# Tuning a minibinder against a DUF427 protein

The target was a DUF427 domain-containing protein, and the sequence used may cover just one domain of it. Its binding site lay across several strands and loops, mixing aromatic side chains with charged and polar ones.

Target sequence: MKATWNGQIIARSSDTVVVEGNHYFPLESVRQEFLRPSDTHTVCPWKGTASYSTLEVGGERNPDAAWFYPEPKDAARQIRGRVAFWKGVQVQED

Starting minibinder, 87 residues: GLSKEEREVLEFARRFLASQPKELQEAFAKHYSADLFAYYVLGLVKALKDGKFEELLEKNPDFASLKRNFAPLFKELKAALKALAKR

Co-folded model of the target and the binder:
């Protein structure tokens, strides 16, 4: 699987976990140089509290385009610390 | 404890899903159990009552994913939830 935005591969892995149709990438497979901090949090009914990062690629920003669960509820433990993408990030088979 | 209203929303959600064509029920089950769907619907009803339905879908990827995964029926679901939220 690869995640692409603004002409760059953000993450690439053959070891993603799929939950609710979203690919959760291993943290080590994400190019950290493209991530910027965000204070946004949202609550999922069963996964717990999501944290976010903003993508910045080539001087362009995509606010909160990456999300992850650092402390998921037990039912979602398989995605702990993994990163998923939305907001125009293309996620496709490599 | 759930309130009577919350239990009625959960029951509605289960009946709504069970009333769909079997193929759609099977495609949905790839992502959600019936109980999990019911709790997502409860969140949508609360957002409708607070005037934050579209904000929830815009800002919460879990609810945005529900809309995507339930896309064939989401317009019908939203209309039914609007009627339910008026109670």
């Amino acid at each position: 699987m690869k995640a692409t935005w603004n002409g760059q591969i953000i993450a690439r892995s053959s070891d993603t976990v799929v939950v609710e149709g979203n690919h959760y990438f291993p943290l080590e497979s994400v190019r950290q140089e493209f991530l910027r901090p965000s204070d946004t949090h949202t609550v999922c009914p069963w996964k717990g509290t999501a944290s976010y990062s903003t993508l910045e690629v080539g001087g362009e920003r995509n606010p909160d385009a990456a999300w992850f669960y650092p402390e998921p509820k037990d039912a979602a433990r398989q995605i702990r610390g993994r990163v998923a993408f939305w907001k125009g990030v293309q996620v496709q088979e490599d | 404890g759930l309130s009577k209203e919350e239990r009625e929303v959960l029951e509605f959600a289960r009946r709504f899903l069970a009333s769909q064509p079997k193929e759609l029920q099977e495609a949905f089950a790839k992502h959600y159990s019936a109980d999990l769907f019911a709790y997502y619907v409860l969140g949508l009803v609360k957002a409708l009552k607070d005037g934050k339905f579209e904000e929830l879908l815009e800002k919460n990827p879990d609810f945005a994913s529900l809309k995507r995964n339930f896309a064939p029926l989401f317009k019908e679901l939203k209309a039914a939830l609007k009627a339910l939220a008026k109670r």

On the target, Glu20, Gly21 and Asn22 formed a polar stretch, and a loop carried Cys44, Pro45, Trp46 and Lys47. Tyr52, Trp67 and Trp86 made an aromatic cluster. All structures and binding outcomes here came from computation, and none was measured. Each mutant was built on the best design so far and compared with it.

1. The first mutant changed binder lysine 59 to serine and alanine 64 to aspartate. Lys59 had only grazed target Thr42, Tyr52 and Trp86, while Ala64 rested against Trp86. Predicted affinity was higher, and both mutations were kept. The new residues made the same contacts as the old ones. Elsewhere, binder Tyr39 settled onto target Pro45, while binder Tyr40 lost its hold on Pro45 and Trp46. These shifts did not clearly explain the gain.

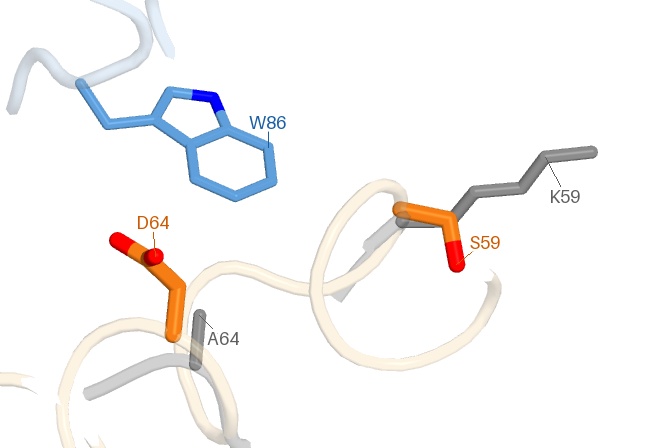
Lysine 59 to serine and alanine 64 to aspartate near target Trp86, with old side chains gray, new ones orange and target residues blue. Each close-up shows one of several predicted models, with close polar atoms joined by dashes; some don't hold up in repeat predictions, and the text doesn't count them.

2. Next, tyrosine 39 went to serine and asparagine 69 to aspartate. Tyr39 had leaned on target Pro45, and Asn69 had hydrogen-bonded to the backbone of target Glu20. This mutant was predicted to bind far more weakly and was dropped. No reliable bound arrangement emerged. Serine may have been too small to cover the proline, and aspartate lacks the amide that lets asparagine donate a hydrogen bond.

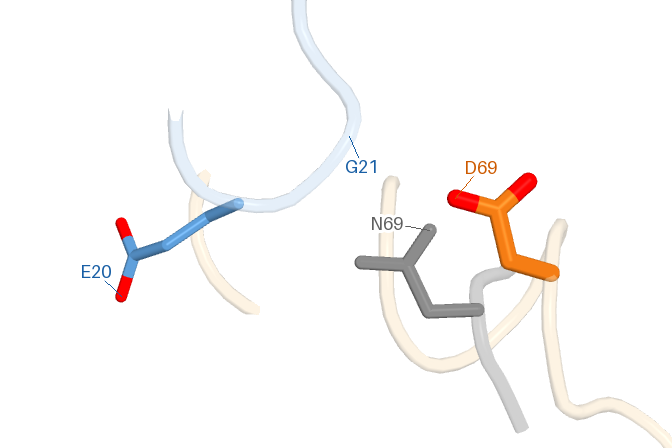
Asparagine 69 to aspartate, overlaid on the earlier design's pose beside target Glu20 and Gly21.

3. Tyrosine 32 to glutamate was paired with tyrosine 40 to histidine. Both rings had lain against target Glu20, with Tyr40 also hydrogen-bonding to it. Predicted affinity was much lower, so the pair was discarded. The binder could not be placed with confidence. A new negative charge near Glu20 was a plausible cause, as was the shorter reach of histidine.

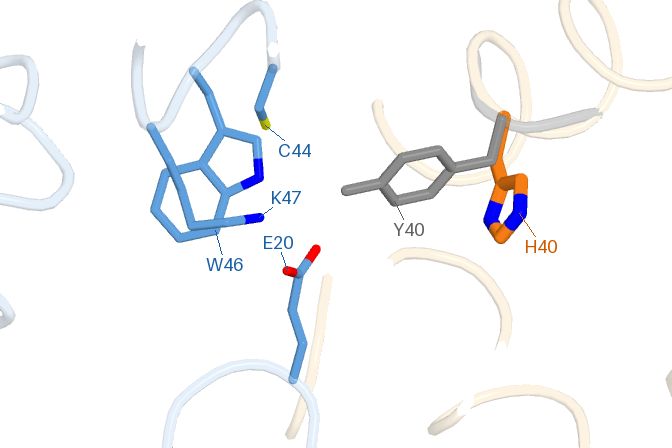
Tyrosine 40 to histidine, overlaid on the earlier pose with target Glu20, Cys44, Trp46 and Lys47.

4. This mutant took tyrosine 32 to arginine and proline 61 to valine. Tyr32 had touched target Glu20, and Pro61, in helix 5, had nestled among target Tyr52, Trp67 and Trp86. The prediction was for much weaker binding, and neither mutation was retained. Arg32 left Glu20 and merely brushed target Ala75, while binder His31 lost its hydrogen bond to the target's Gly21 backbone. Val61 kept the aromatic contacts and added a backbone hydrogen bond to Tyr52. That hinted at the missing tyrosine as the problem, although proline's rigidity could also have mattered.

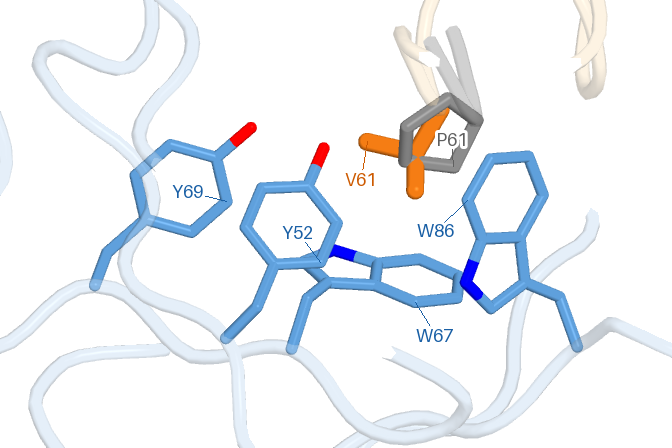
Proline 61 to valine among target Tyr52, Trp67, Tyr69 and Trp86.

5. Leucine 36 was changed to glutamate, and asparagine 60 to tyrosine. Leu36, in helix 3, had sat against target Trp46, while the loop residue Asn60 lightly touched target Thr42 and Trp86. With far lower predicted affinity, the mutant was set aside. It gave no trustworthy pose to inspect. An acid may have been a poor partner for the tryptophan ring, or tyrosine may have crowded the loop.

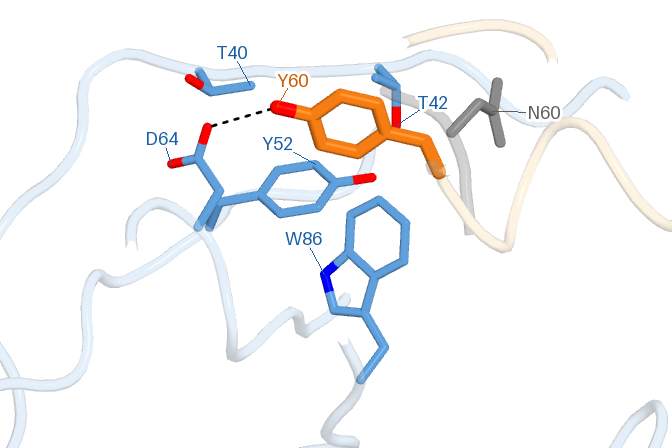
Asparagine 60 to tyrosine near target residues including Thr42, Tyr52 and Trp86.

6. Histidine 31 to arginine came with asparagine 69 to lysine. His31 had contacted target Glu20 and hydrogen-bonded to the Gly21 backbone, while Asn69 bonded to the Glu20 backbone. Binding was predicted to be far weaker, and the best design so far stood. The bound arrangement was uncertain. Positive charges might seem natural partners for Glu20, but these longer side chains probably fitted the close backbone contacts poorly.

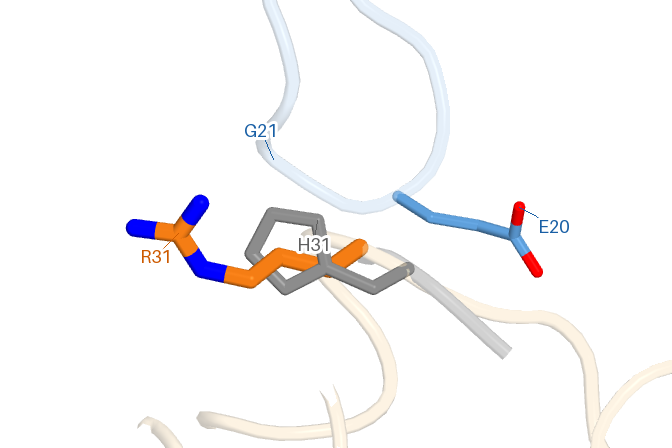
Histidine 31 to arginine beside target Glu20 and Gly21.

7. Two neighbors changed together, proline 61 to methionine and aspartate 62 to methionine. Pro61 had occupied the aromatic cluster, and Asp62 had formed a salt bridge with target Lys47 while lying near the like-charged Glu20. Predicted affinity fell sharply, and both mutations were dropped. No dependable pose was found. Methionine cannot make that salt bridge, and its flexible chain may have suited the cluster less well than a compact ring.

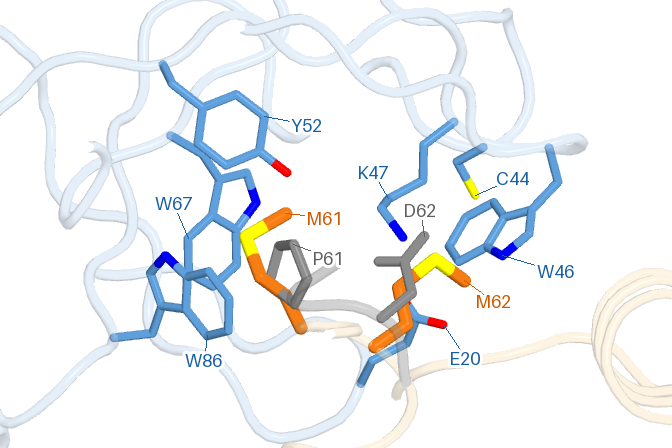
Proline 61 and aspartate 62 to methionine, with target residues including Glu20, Lys47, Tyr52, Trp67 and Trp86.

8. A single mutation took leucine 36 to arginine, at the position resting on target Trp46. The mutant was predicted to bind more tightly and became the best design so far. Arg36 stayed against Trp46. Binder Tyr40 gained hydrogen bonds to target Trp46 and Lys47 and a contact with Cys44, while binder Tyr39 came off Pro45. Arginine can lay its positive charge over an aromatic ring, which may have helped alongside the better-seated Tyr40.

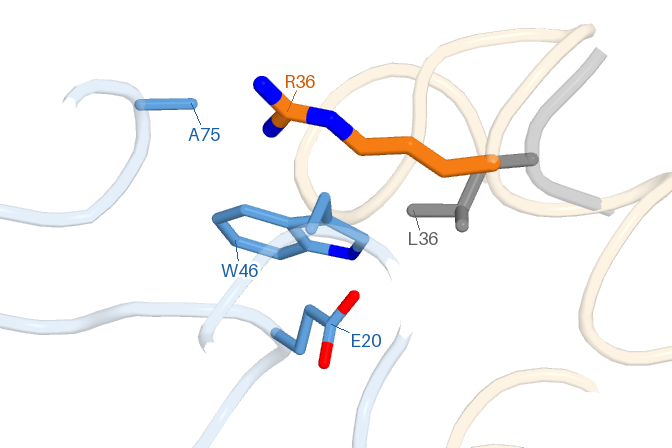
Leucine 36 to arginine with target Glu20, Trp46 and Ala75.

9. Tyrosine 32 to tryptophan enlarged a ring that had lain against target Glu20. Predicted affinity was lower, so tyrosine stayed. Trp32 still touched Glu20, and binder Asn69 picked up contacts with target Gly21 and Asn22. However, binder His31 lost its bond to Gly21, and Tyr40 drew away from target Cys44. The extra bulk may have displaced its neighbors.

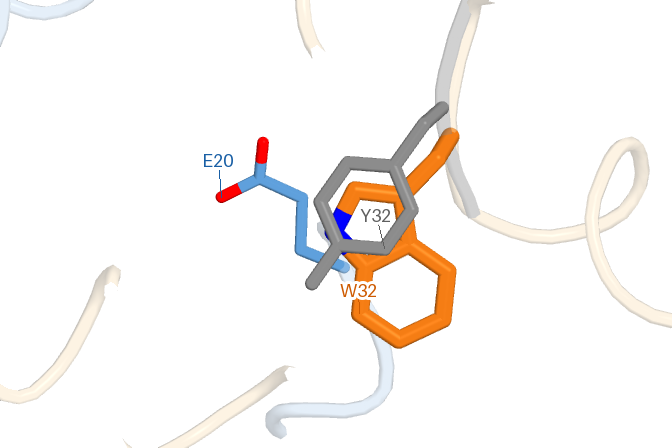
Tyrosine 32 to tryptophan beside target Glu20.

10. Tyrosine 39 to leucine was combined with serine 59 to lysine, restoring the starting residue there. Tyr39 had by now been barely reaching target Pro45, and Ser59 skimmed target Thr42, Tyr52 and Trp86. The pair gave higher predicted affinity and was carried forward. Leu39 packed against Pro45, while Lys59 remained peripheral. Binder Tyr40 gained packing against Pro45 and Trp46, and Asp62 hydrogen-bonded to target Tyr69, though Asn60 lost packing with target Thr42. A snugger fit around Pro45 seemed the likeliest reason, but neither mutation was tested alone.

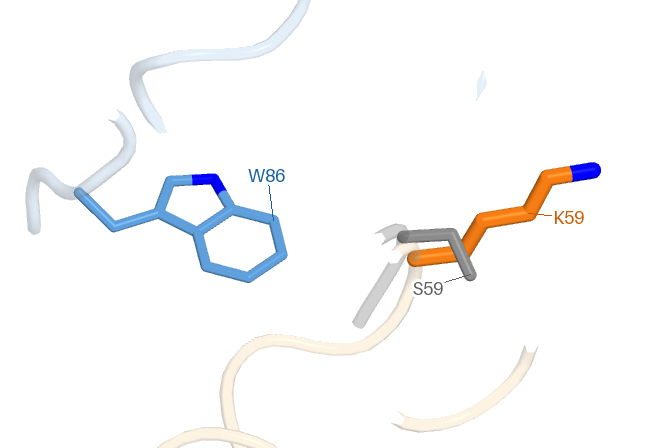
Serine 59 to lysine near target Trp86.

11. Here arginine 36 went to isoleucine and asparagine 69 to aspartate. Arg36 had covered target Trp46, and Asn69 had bonded to the target's Glu20 backbone. This mutant was predicted to bind much more weakly and was not kept. Ile36 still met Trp46, but Asp69 lost the hydrogen bond and hardly reached Glu20 or Gly21. Repulsion from Glu20 and the loss of arginine's charge could both have contributed.

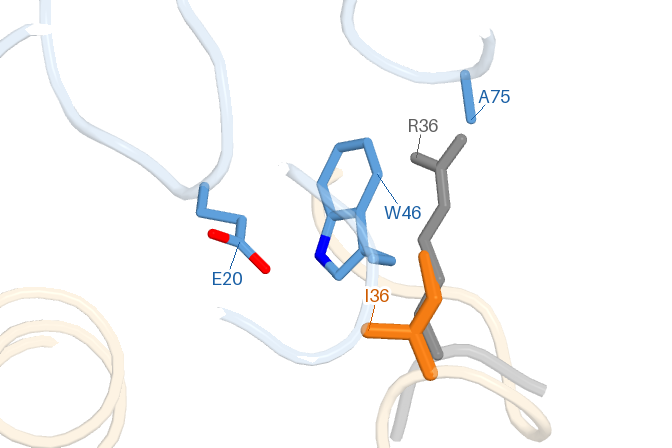
Arginine 36 to isoleucine with target Glu20, Trp46 and Ala75.

12. In helix 5, aspartate 64 was changed to tyrosine and serine 65 to threonine. Asp64 had rested on target Trp86, and Ser65 had hydrogen-bonded to target Asn22. Predicted affinity was about the same, and the mutations were not adopted. Both contacts survived, and Thr65 also touched target Glu20. Binder His31 and Glu58 lost their hydrogen bonds to target Gly21 and Lys87, respectively, so gains and losses may have cancelled.

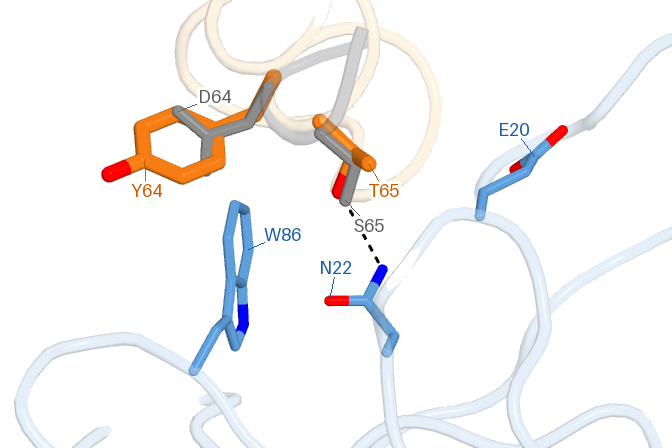
Aspartate 64 to tyrosine and serine 65 to threonine with target Glu20, Asn22 and Trp86.

13. Leucine 66 to phenylalanine, in helix 5, was paired with leucine 73 to isoleucine, in a loop. Neither leucine had made steady contact with the target. Tighter binding was predicted, and both mutations were retained. The new residues made no steady contact either, and binder His31 and Arg68 lost hydrogen bonds to target Gly21 and Asn22, respectively. The contacts did not explain the result, though altered packing within the binder was one possibility.

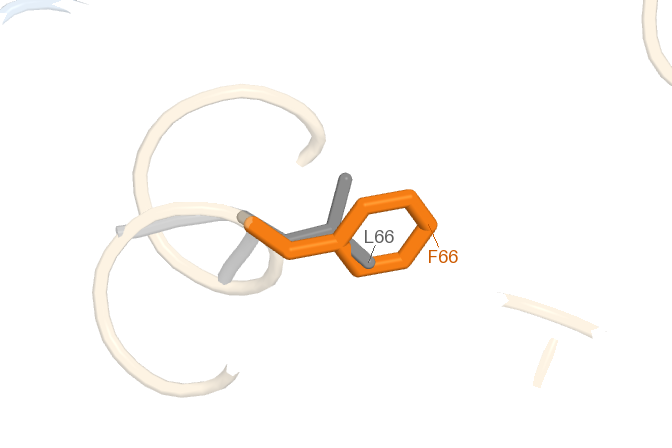
Leucine 66 to phenylalanine, with no target residue close enough to draw.

14. Proline 61 to methionine was tried with asparagine 69 to arginine. Pro61 had sat in the target's aromatic cluster, and Asn69 had held its Glu20 backbone. Predicted affinity was far lower, and the mutant was discarded. The binder shifted, leaving neither new residue in steady contact. Leu39 also came off target Pro45, and Tyr40 lost its Cys44 contact and its bond to Trp46. One or both long side chains probably could not fit the original pose.

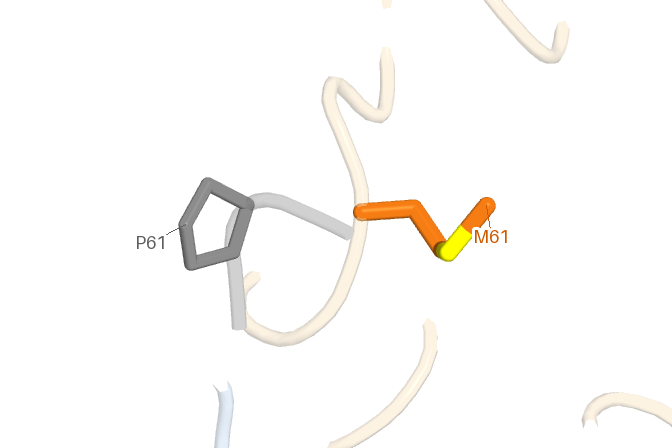
Proline 61 to methionine, with the old binder overlaid on the new pose and no target residue near enough to draw.

15. Histidine 31 to asparagine altered a helix 2 residue that had leaned on target Glu20. Predicted affinity was essentially unchanged, and histidine stayed. Asn31 made the same contact, suggesting that a compact polar side chain was enough here.

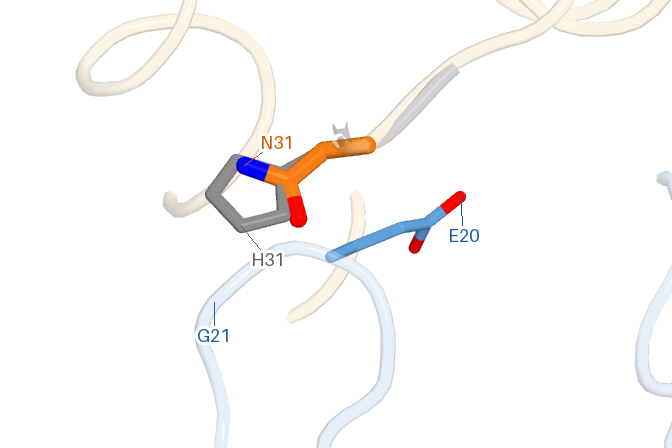
Histidine 31 to asparagine beside target Glu20 and Gly21.

16. Histidine 31 to lysine and tyrosine 32 to lysine replaced two rings that had pressed against target Glu20. The mutant was predicted to bind more weakly and was dropped. Neither lysine found a steady partner on the target. Charge on a flexible chain apparently could not replace the lost packing.

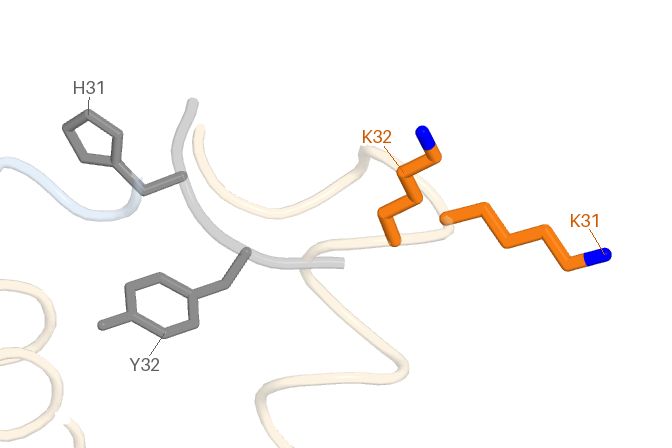
Histidine 31 and tyrosine 32 to lysine, with the old binder overlaid on the new pose and no target residue near enough to draw.

17. Glutamate 58 was changed to phenylalanine in helix 4, where its backbone had hydrogen-bonded to target Lys87. Predicted affinity held about level, so glutamate remained. Phe58 kept the bond, presumably because a backbone contact depends little on the side chain.

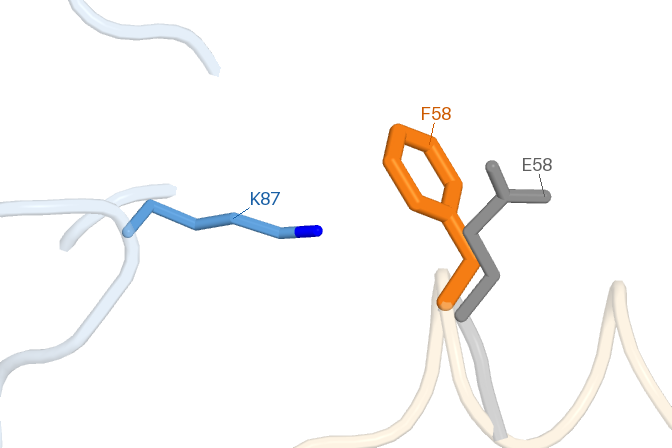
Glutamate 58 to phenylalanine beside target Lys87.

The best design overall was mutant 13, with a confidently modelled interface and far higher predicted affinity than the start. It carried leucine 36 to arginine, tyrosine 39 to leucine, alanine 64 to aspartate, leucine 66 to phenylalanine and leucine 73 to isoleucine.

Final sequence: GLSKEEREVLEFARRFLASQPKELQEAFAKHYSADRFALYVLGLVKALKDGKFEELLEKNPDFDSFKRNFAPIFKELKAALKALAKR

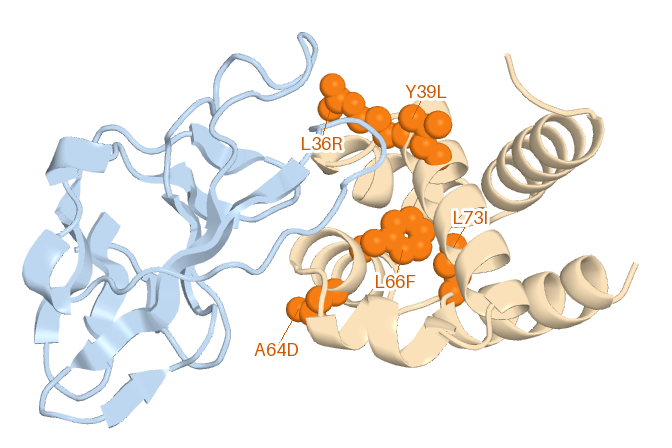
The whole final complex, with the target pale blue, the binder pale orange and side chains that differ from the start as orange spheres.

Against the target's Cys44 to Lys47 loop, the predictions favored a binder with arginine at 36 on Trp46, the only gain traced to a single mutation. The best design also placed Leu39 and Phe63 on target Pro45, Tyr40 between the loop and target Glu20, and Asp62 in a salt bridge with target Lys47. Compact Pro61 filled the aromatic cluster. Along the target's polar stretch, the favored binder residues were histidine or asparagine at 31, tyrosine at 32, a small hydroxyl side chain at 65 and asparagine at 69. Binder positions 58, 59 and 64 appeared tolerant, and Phe66 with Ile73 helped as a pair without steady target contact.

The predictions disfavored tryptophan at binder position 32. They also went against every mutant with a charged replacement at 31, 32 or 69, an acid at 36, or a substitute for Tyr40, Pro61 or Asp62, although those mutations always came in pairs and their individual costs remained uncertain.